The starting design is a nanobody directed at a dissimilatory sulphite reductase D domain-containing protein from Desulfobacterales. All structures and binding outcomes here come from computation, and none has been measured experimentally. Residues are numbered sequentially along each chain, not by an antibody scheme.

Target: MNEIQNKILSVMNDSSLKGKKRLSPIDLGKKLDLAQRELRYEVKSLINQQKLAYWHSGSGTYLMLIKDYNSLNKIEESNG

Starting design: QVQLVESGGGLVQAGASLRLSCAASGSFTDGWMDAMGWYRQAPGKQRELVAAIFVDGYFTNYADSVKGRFTISRDRAKNMVYLQMNSLKPEDTAVYYCNFTSVDDGEISESWGQGTQVTVSS

The binder's CDR1 lies against the target's helices, with Asp30 and Gly31 bonding to target Arg40, and Trp32 and Met33 packing around target Pro25. CDR2 and nearby framework residues cover the target strand from Ala53 to Ser57, while CDR3 touches target His56, Gly60 and Thr61. This design is the first template, the best so far, against which a variant is compared.

## Variant 1

F59G/T60P is expected to be a much weaker binder and yields no reliable pose. In CDR2, Phe59 packs against target Ile47, Ala53, Tyr54, Ile66 and Tyr69, and Thr60 makes backbone hydrogen bonds with target Tyr69 and Asn73. Glycine removes the ring and proline removes a backbone donor, so either could be responsible.

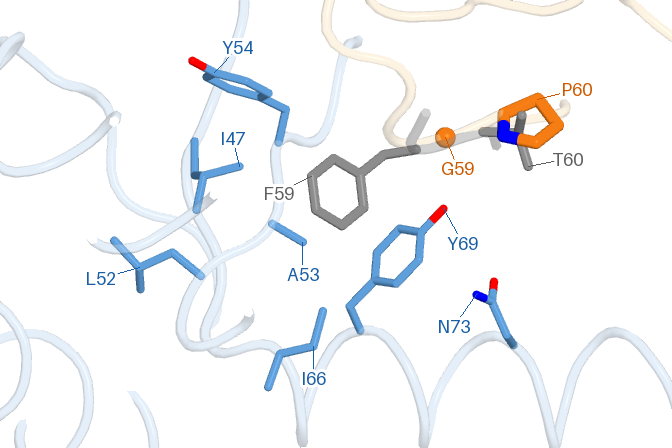
F59G/T60P near target Ile47, Tyr54, Tyr69 and Asn73, with old side chains in gray, new ones in orange and target residues in blue. The close-ups each come from a single predicted structure, whose polar contacts are dashed; the discussion ignores those that don't recur across predictions.

## Variant 2

W32H is predicted to diminish binding sharply, leaving the placement uncertain. Trp32 in CDR1 rests on target Pro25, Leu39, Arg40 and Val43 and hydrogen bonds to target Tyr54. Histidine is smaller and more polar, and probably cannot fill this largely hydrophobic site.

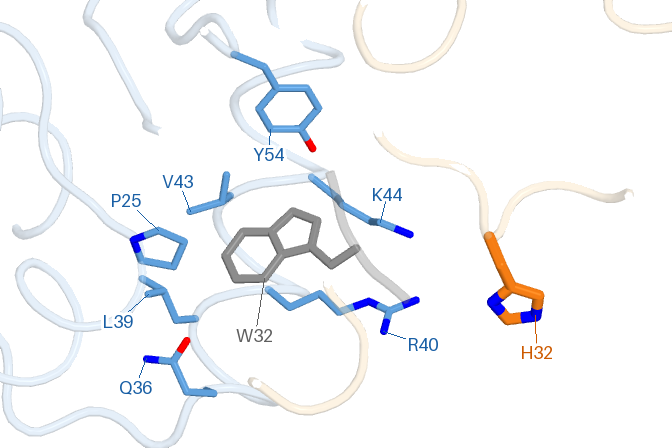
W32H laid onto the template's pose, among target Pro25, Leu39, Arg40, Val43 and Tyr54.

## Variant 3

D56E comes out ahead in the prediction. Asp56 in CDR2 only grazes target Lys44 and Tyr54, whereas glutamate packs against that tyrosine. The extra methylene appears to supply reach while keeping a negative charge near the lysine. This variant becomes the template.

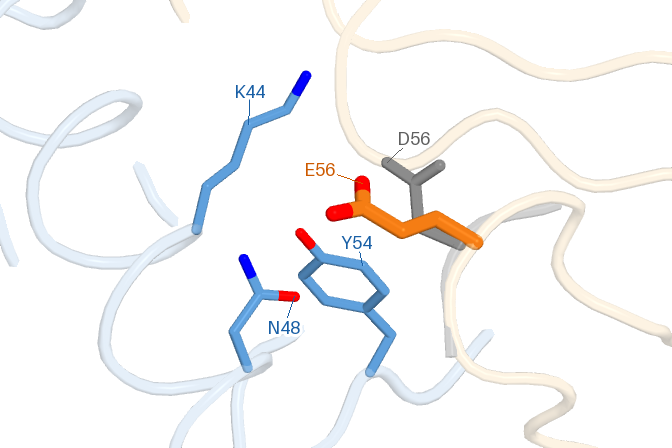
D56E beside target Lys44, Asn48 and Tyr54.

## Variant 4

W32I/M33Y is expected to hurt greatly, and no dependable pose emerges. In CDR1, isoleucine gives up the broad ring and hydrogen bond of Trp32, which in this template also touches target Lys44. A rigid tyrosine may fit poorly where flexible Met33 nestles among target Pro25, Tyr54, Thr61, Tyr62 and Leu63. The two effects cannot be separated.

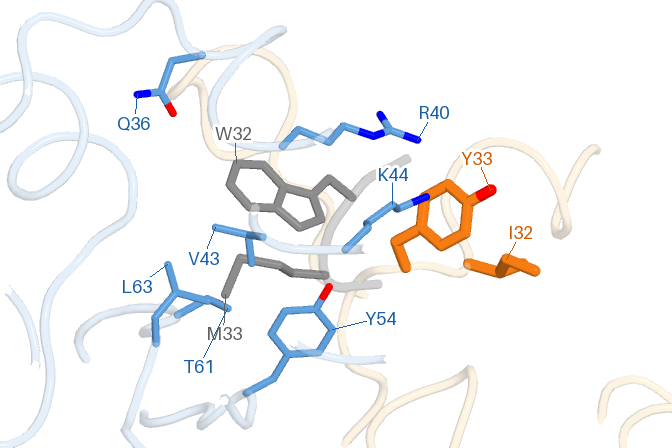
W32I/M33Y laid onto the template's pose, near target Arg40, Val43, Tyr54, Thr61 and Leu63.

## Variant 5

W32Q/A52T comes out far behind in the prediction, without a settled pose. Glutamine can hydrogen bond but lacks tryptophan's nonpolar face, and threonine may crowd the spot where Ala52 of CDR2 meets target His56. The shared loss of Trp32 with variants 2 and 4 suggests that its ring matters.

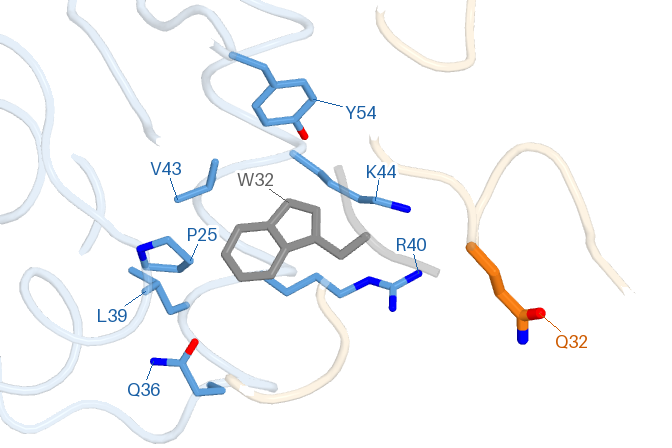
W32Q laid onto the template's pose, among target Pro25, Leu39, Arg40, Val43 and Tyr54.

## Variant 6

F59Y/I108H is predicted to diminish binding severely, and the complex cannot be placed with confidence. Tyrosine adds a hydroxyl that the mostly nonpolar site around binder Phe59 may not accommodate. Histidine simultaneously replaces Ile108 of CDR3, which lies against target Gly60, so neither edit can be singled out.

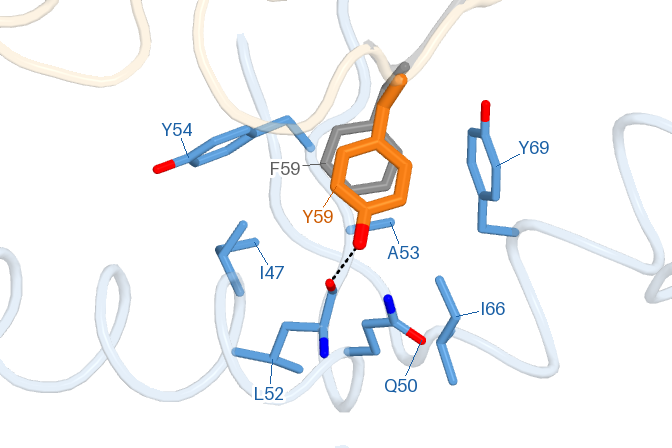
F59Y among target Ile47, Ala53, Tyr54, Ile66 and Tyr69.

## Variant 7

F54V/F59I is expected to be a far weaker binder, again with no trustworthy pose. Both CDR2 phenylalanines are lost, including Phe54, which spans target Tyr54, Trp55, His56 and Thr61. The replacements are hydrophobic but smaller and branched, and probably cover too little surface.

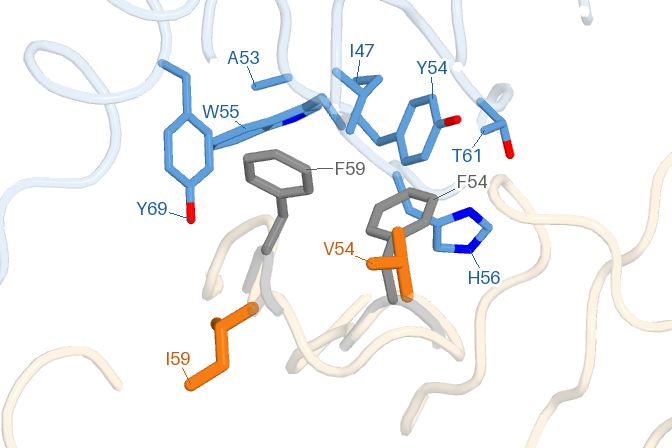
F54V/F59I laid onto the template's pose, near target Ile47, Tyr54, Trp55, His56 and Tyr69.

## Variant 8

S102V is expected to hurt badly and leaves the pose unresolved. Ser102 in CDR3 has no persistent contact with the target, so the contacts do not explain the result. Valine might disturb the loop's shape.

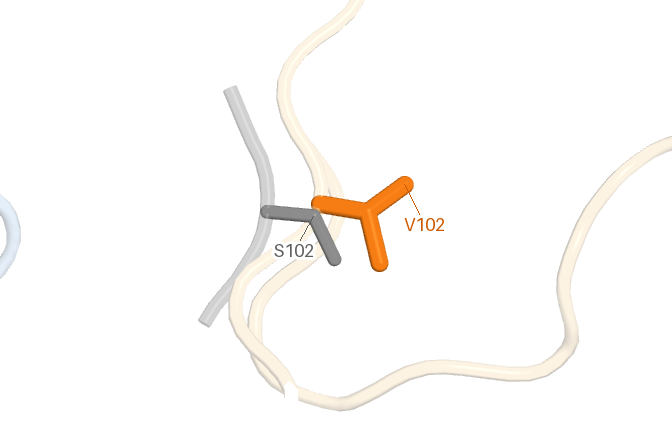
S102V, with no target residue close enough to be drawn.

## Variant 9

In the prediction, T60V/N61L comes out far behind and finds no convincing pose. Asn61 in CDR2 packs on target Trp55 and hydrogen bonds to the backbone of target His56, a bond that leucine's side chain cannot form. Valine could in principle keep the backbone bonds of Thr60, making N61L the likelier cause, although it is not tested alone.

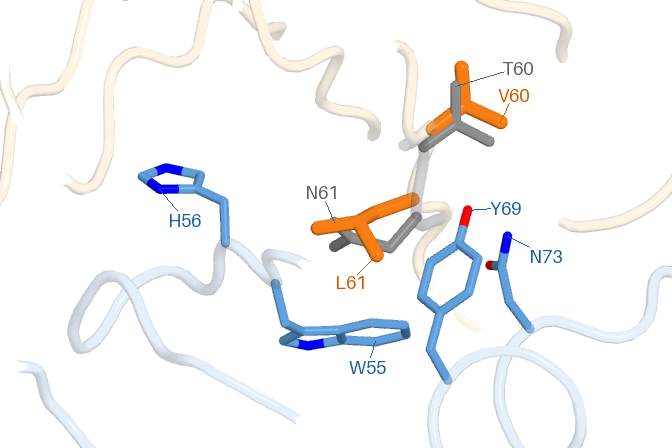
T60V/N61L laid onto the template's pose, beside target Trp55, His56, Tyr69 and Asn73.

## Variant 10

V55L/I108T is predicted to boost binding. Neither valine nor leucine at CDR2 position 55 holds a steady contact, and in CDR3 the packing of Ile108 on target Gly60 gives way to threonine's light touch on target Gly60 and Thr61. The contacts offer no clear reason for the gain. Both edits enter the template.

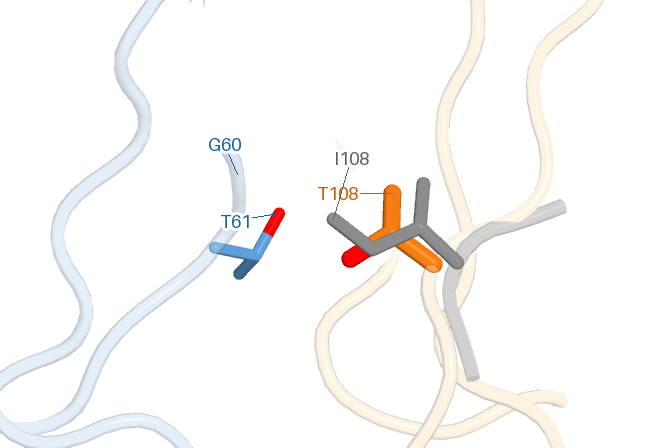
I108T beside target Gly60 and Thr61.

## Variant 11

G106D is expected to be a much weaker binder. In the template, Gly106 of CDR3 makes a backbone hydrogen bond to target Gln36, whereas aspartate merely brushes target Ile26 and Gln36. Binder Trp32 also loses its bond to target Tyr54. The loop may need glycine's flexibility or small size here.

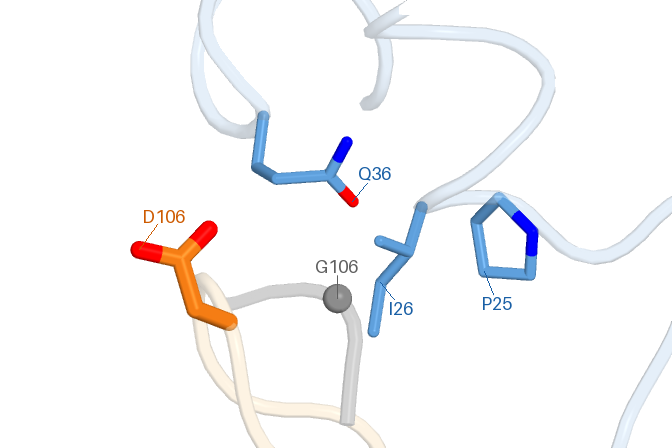
G106D near target Pro25, Ile26 and Gln36.

## Variant 12

V103L/G106D is predicted to diminish binding greatly. In CDR3, Val103 packs on target Thr61, while leucine meets target Pro25 instead. Asp106 now packs against target Gln36 but still lacks the backbone bond, and binder Asp30 loses its backbone bond to target Arg40. The leucine does not rescue G106D.

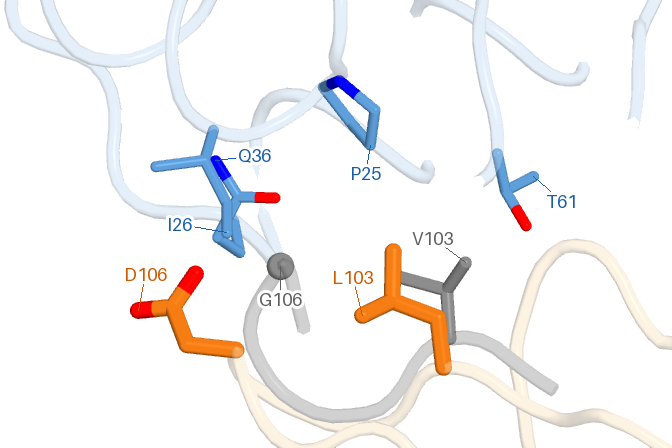
V103L/G106D near target Pro25, Ile26, Gln36 and Thr61.

## Variant 13

E107P/T108I comes out far behind in the prediction. These CDR3 positions lose their faint contacts, Glu107 with target Ile26 and Thr108 with target Gly60 and Thr61. Binder Trp32 also loses its packing on target Lys44 and its bond to target Tyr54. Since earlier templates tolerate Ile108, a backbone constraint from proline is the more plausible cause.

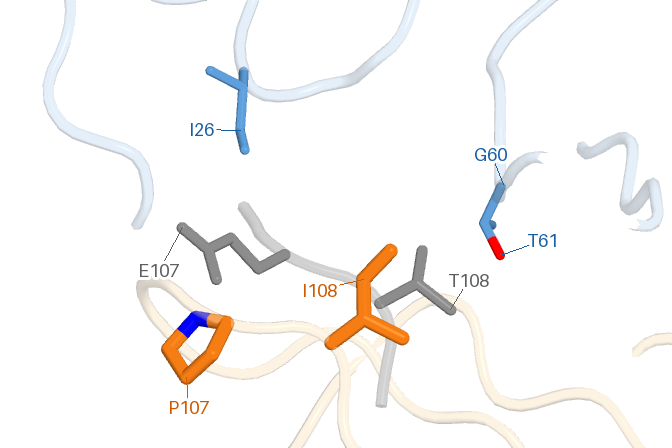
E107P/T108I near target Ile26, Gly60 and Thr61.

## Variant 14

M36I/Y58G is expected to help. Neither position 36 in CDR1 nor position 58 in CDR2 contacts the target consistently, before or after, so any benefit is probably indirect, perhaps through loop conformation. The pair is carried forward as the new template.

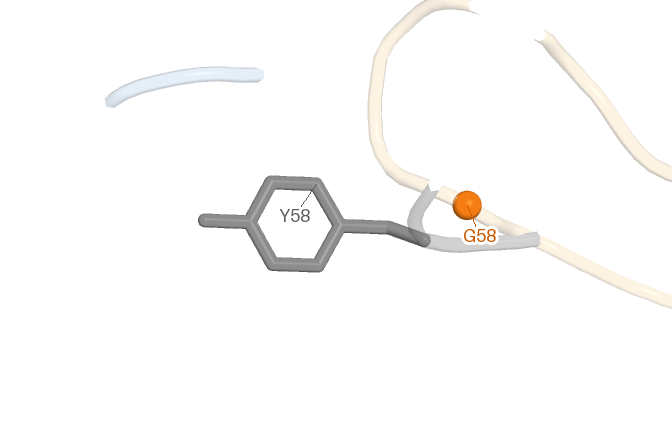
Y58G, with no target residue close enough to be drawn.

## Variant 15

F54V/E107V is expected to be a weaker binder. Val54 in CDR2 keeps the contact with target Tyr54 but loses those with target Trp55, His56 and Thr61, while CDR3 position 107 has no steady contact either way. Binder Trp32 gains packing on target Tyr54 and binder Ala35 on target His56, but framework Tyr39 and Leu49 let go of that histidine. The missing ring probably loosens the fit along the strand, though E107V may contribute.

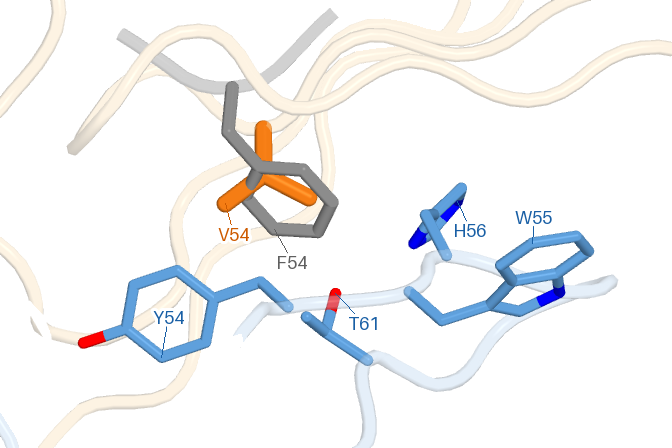
F54V beside target Tyr54, Trp55, His56 and Thr61.

## Variant 16

E56V is expected to hurt greatly. In this template, Glu56 of CDR2 packs on target Lys44 and Tyr54 and hydrogen bonds to the tyrosine, which valine scarcely reaches. Binder Asp30 and Gly31 lose their backbone bonds to target Arg40, and binder Trp32 trades its side-chain bond to target Tyr54 for a backbone one. A new salt bridge from binder Asp104 to target Arg40 does not compensate. Together with D56E, this suggests that the position needs a long, polar side chain.

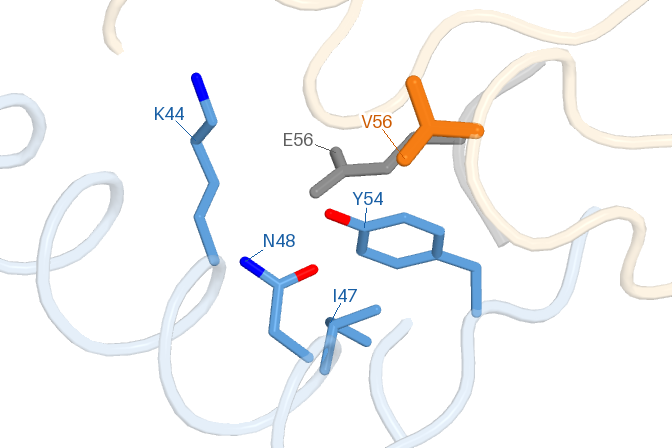
E56V near target Lys44, Ile47, Asn48 and Tyr54.

## The resulting design

Variant 14 is the best overall, carrying M36I/V55L/D56E/Y58G/I108T. It has a confidently modelled interface and is expected to be a much stronger binder than the starting design.

Final design: QVQLVESGGGLVQAGASLRLSCAASGSFTDGWMDAIGWYRQAPGKQRELVAAIFLEGGFTNYADSVKGRFTISRDRAKNMVYLQMNSLKPEDTAVYYCNFTSVDDGETSESWGQGTQVTVSS

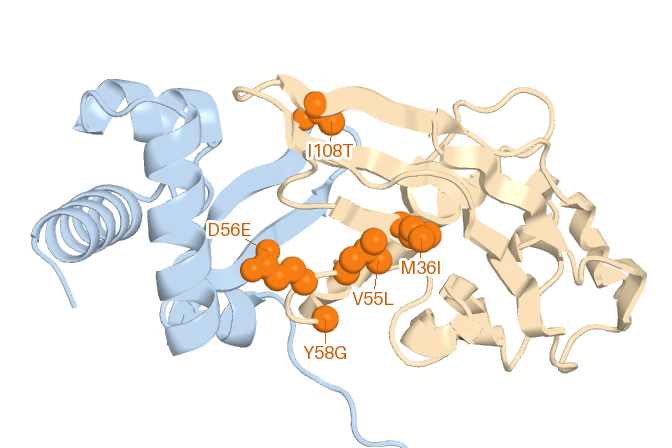
The whole final complex, with the target in pale blue, the binder in pale orange and side chains that differ from the start as orange spheres.

## What the target wants

The predictions favor large hydrophobic side chains around target Tyr54. On the binder, the clearest case is Trp32, which covers target Pro25, Leu39 and Val43. They also favor keeping Met33, Phe54 and Phe59, although these are only ever edited alongside other positions.

The preferred polar contacts are binder Glu56 reaching target Lys44 and Tyr54, binder Tyr39 and Asn61 bonding to target His56, and backbone bonds from binder Asp30 and Gly31 to target Arg40 and from binder Thr60 to target Tyr69 and Asn73.

The predictions argue against shrinking the aromatic residues, shortening Glu56, or placing valine at 102, aspartate at 106 or, less certainly, proline at 107 in CDR3. The predicted gains come from extending one marginal contact and from paired edits at peripheral positions, with the hydrophobic center of the interface left intact.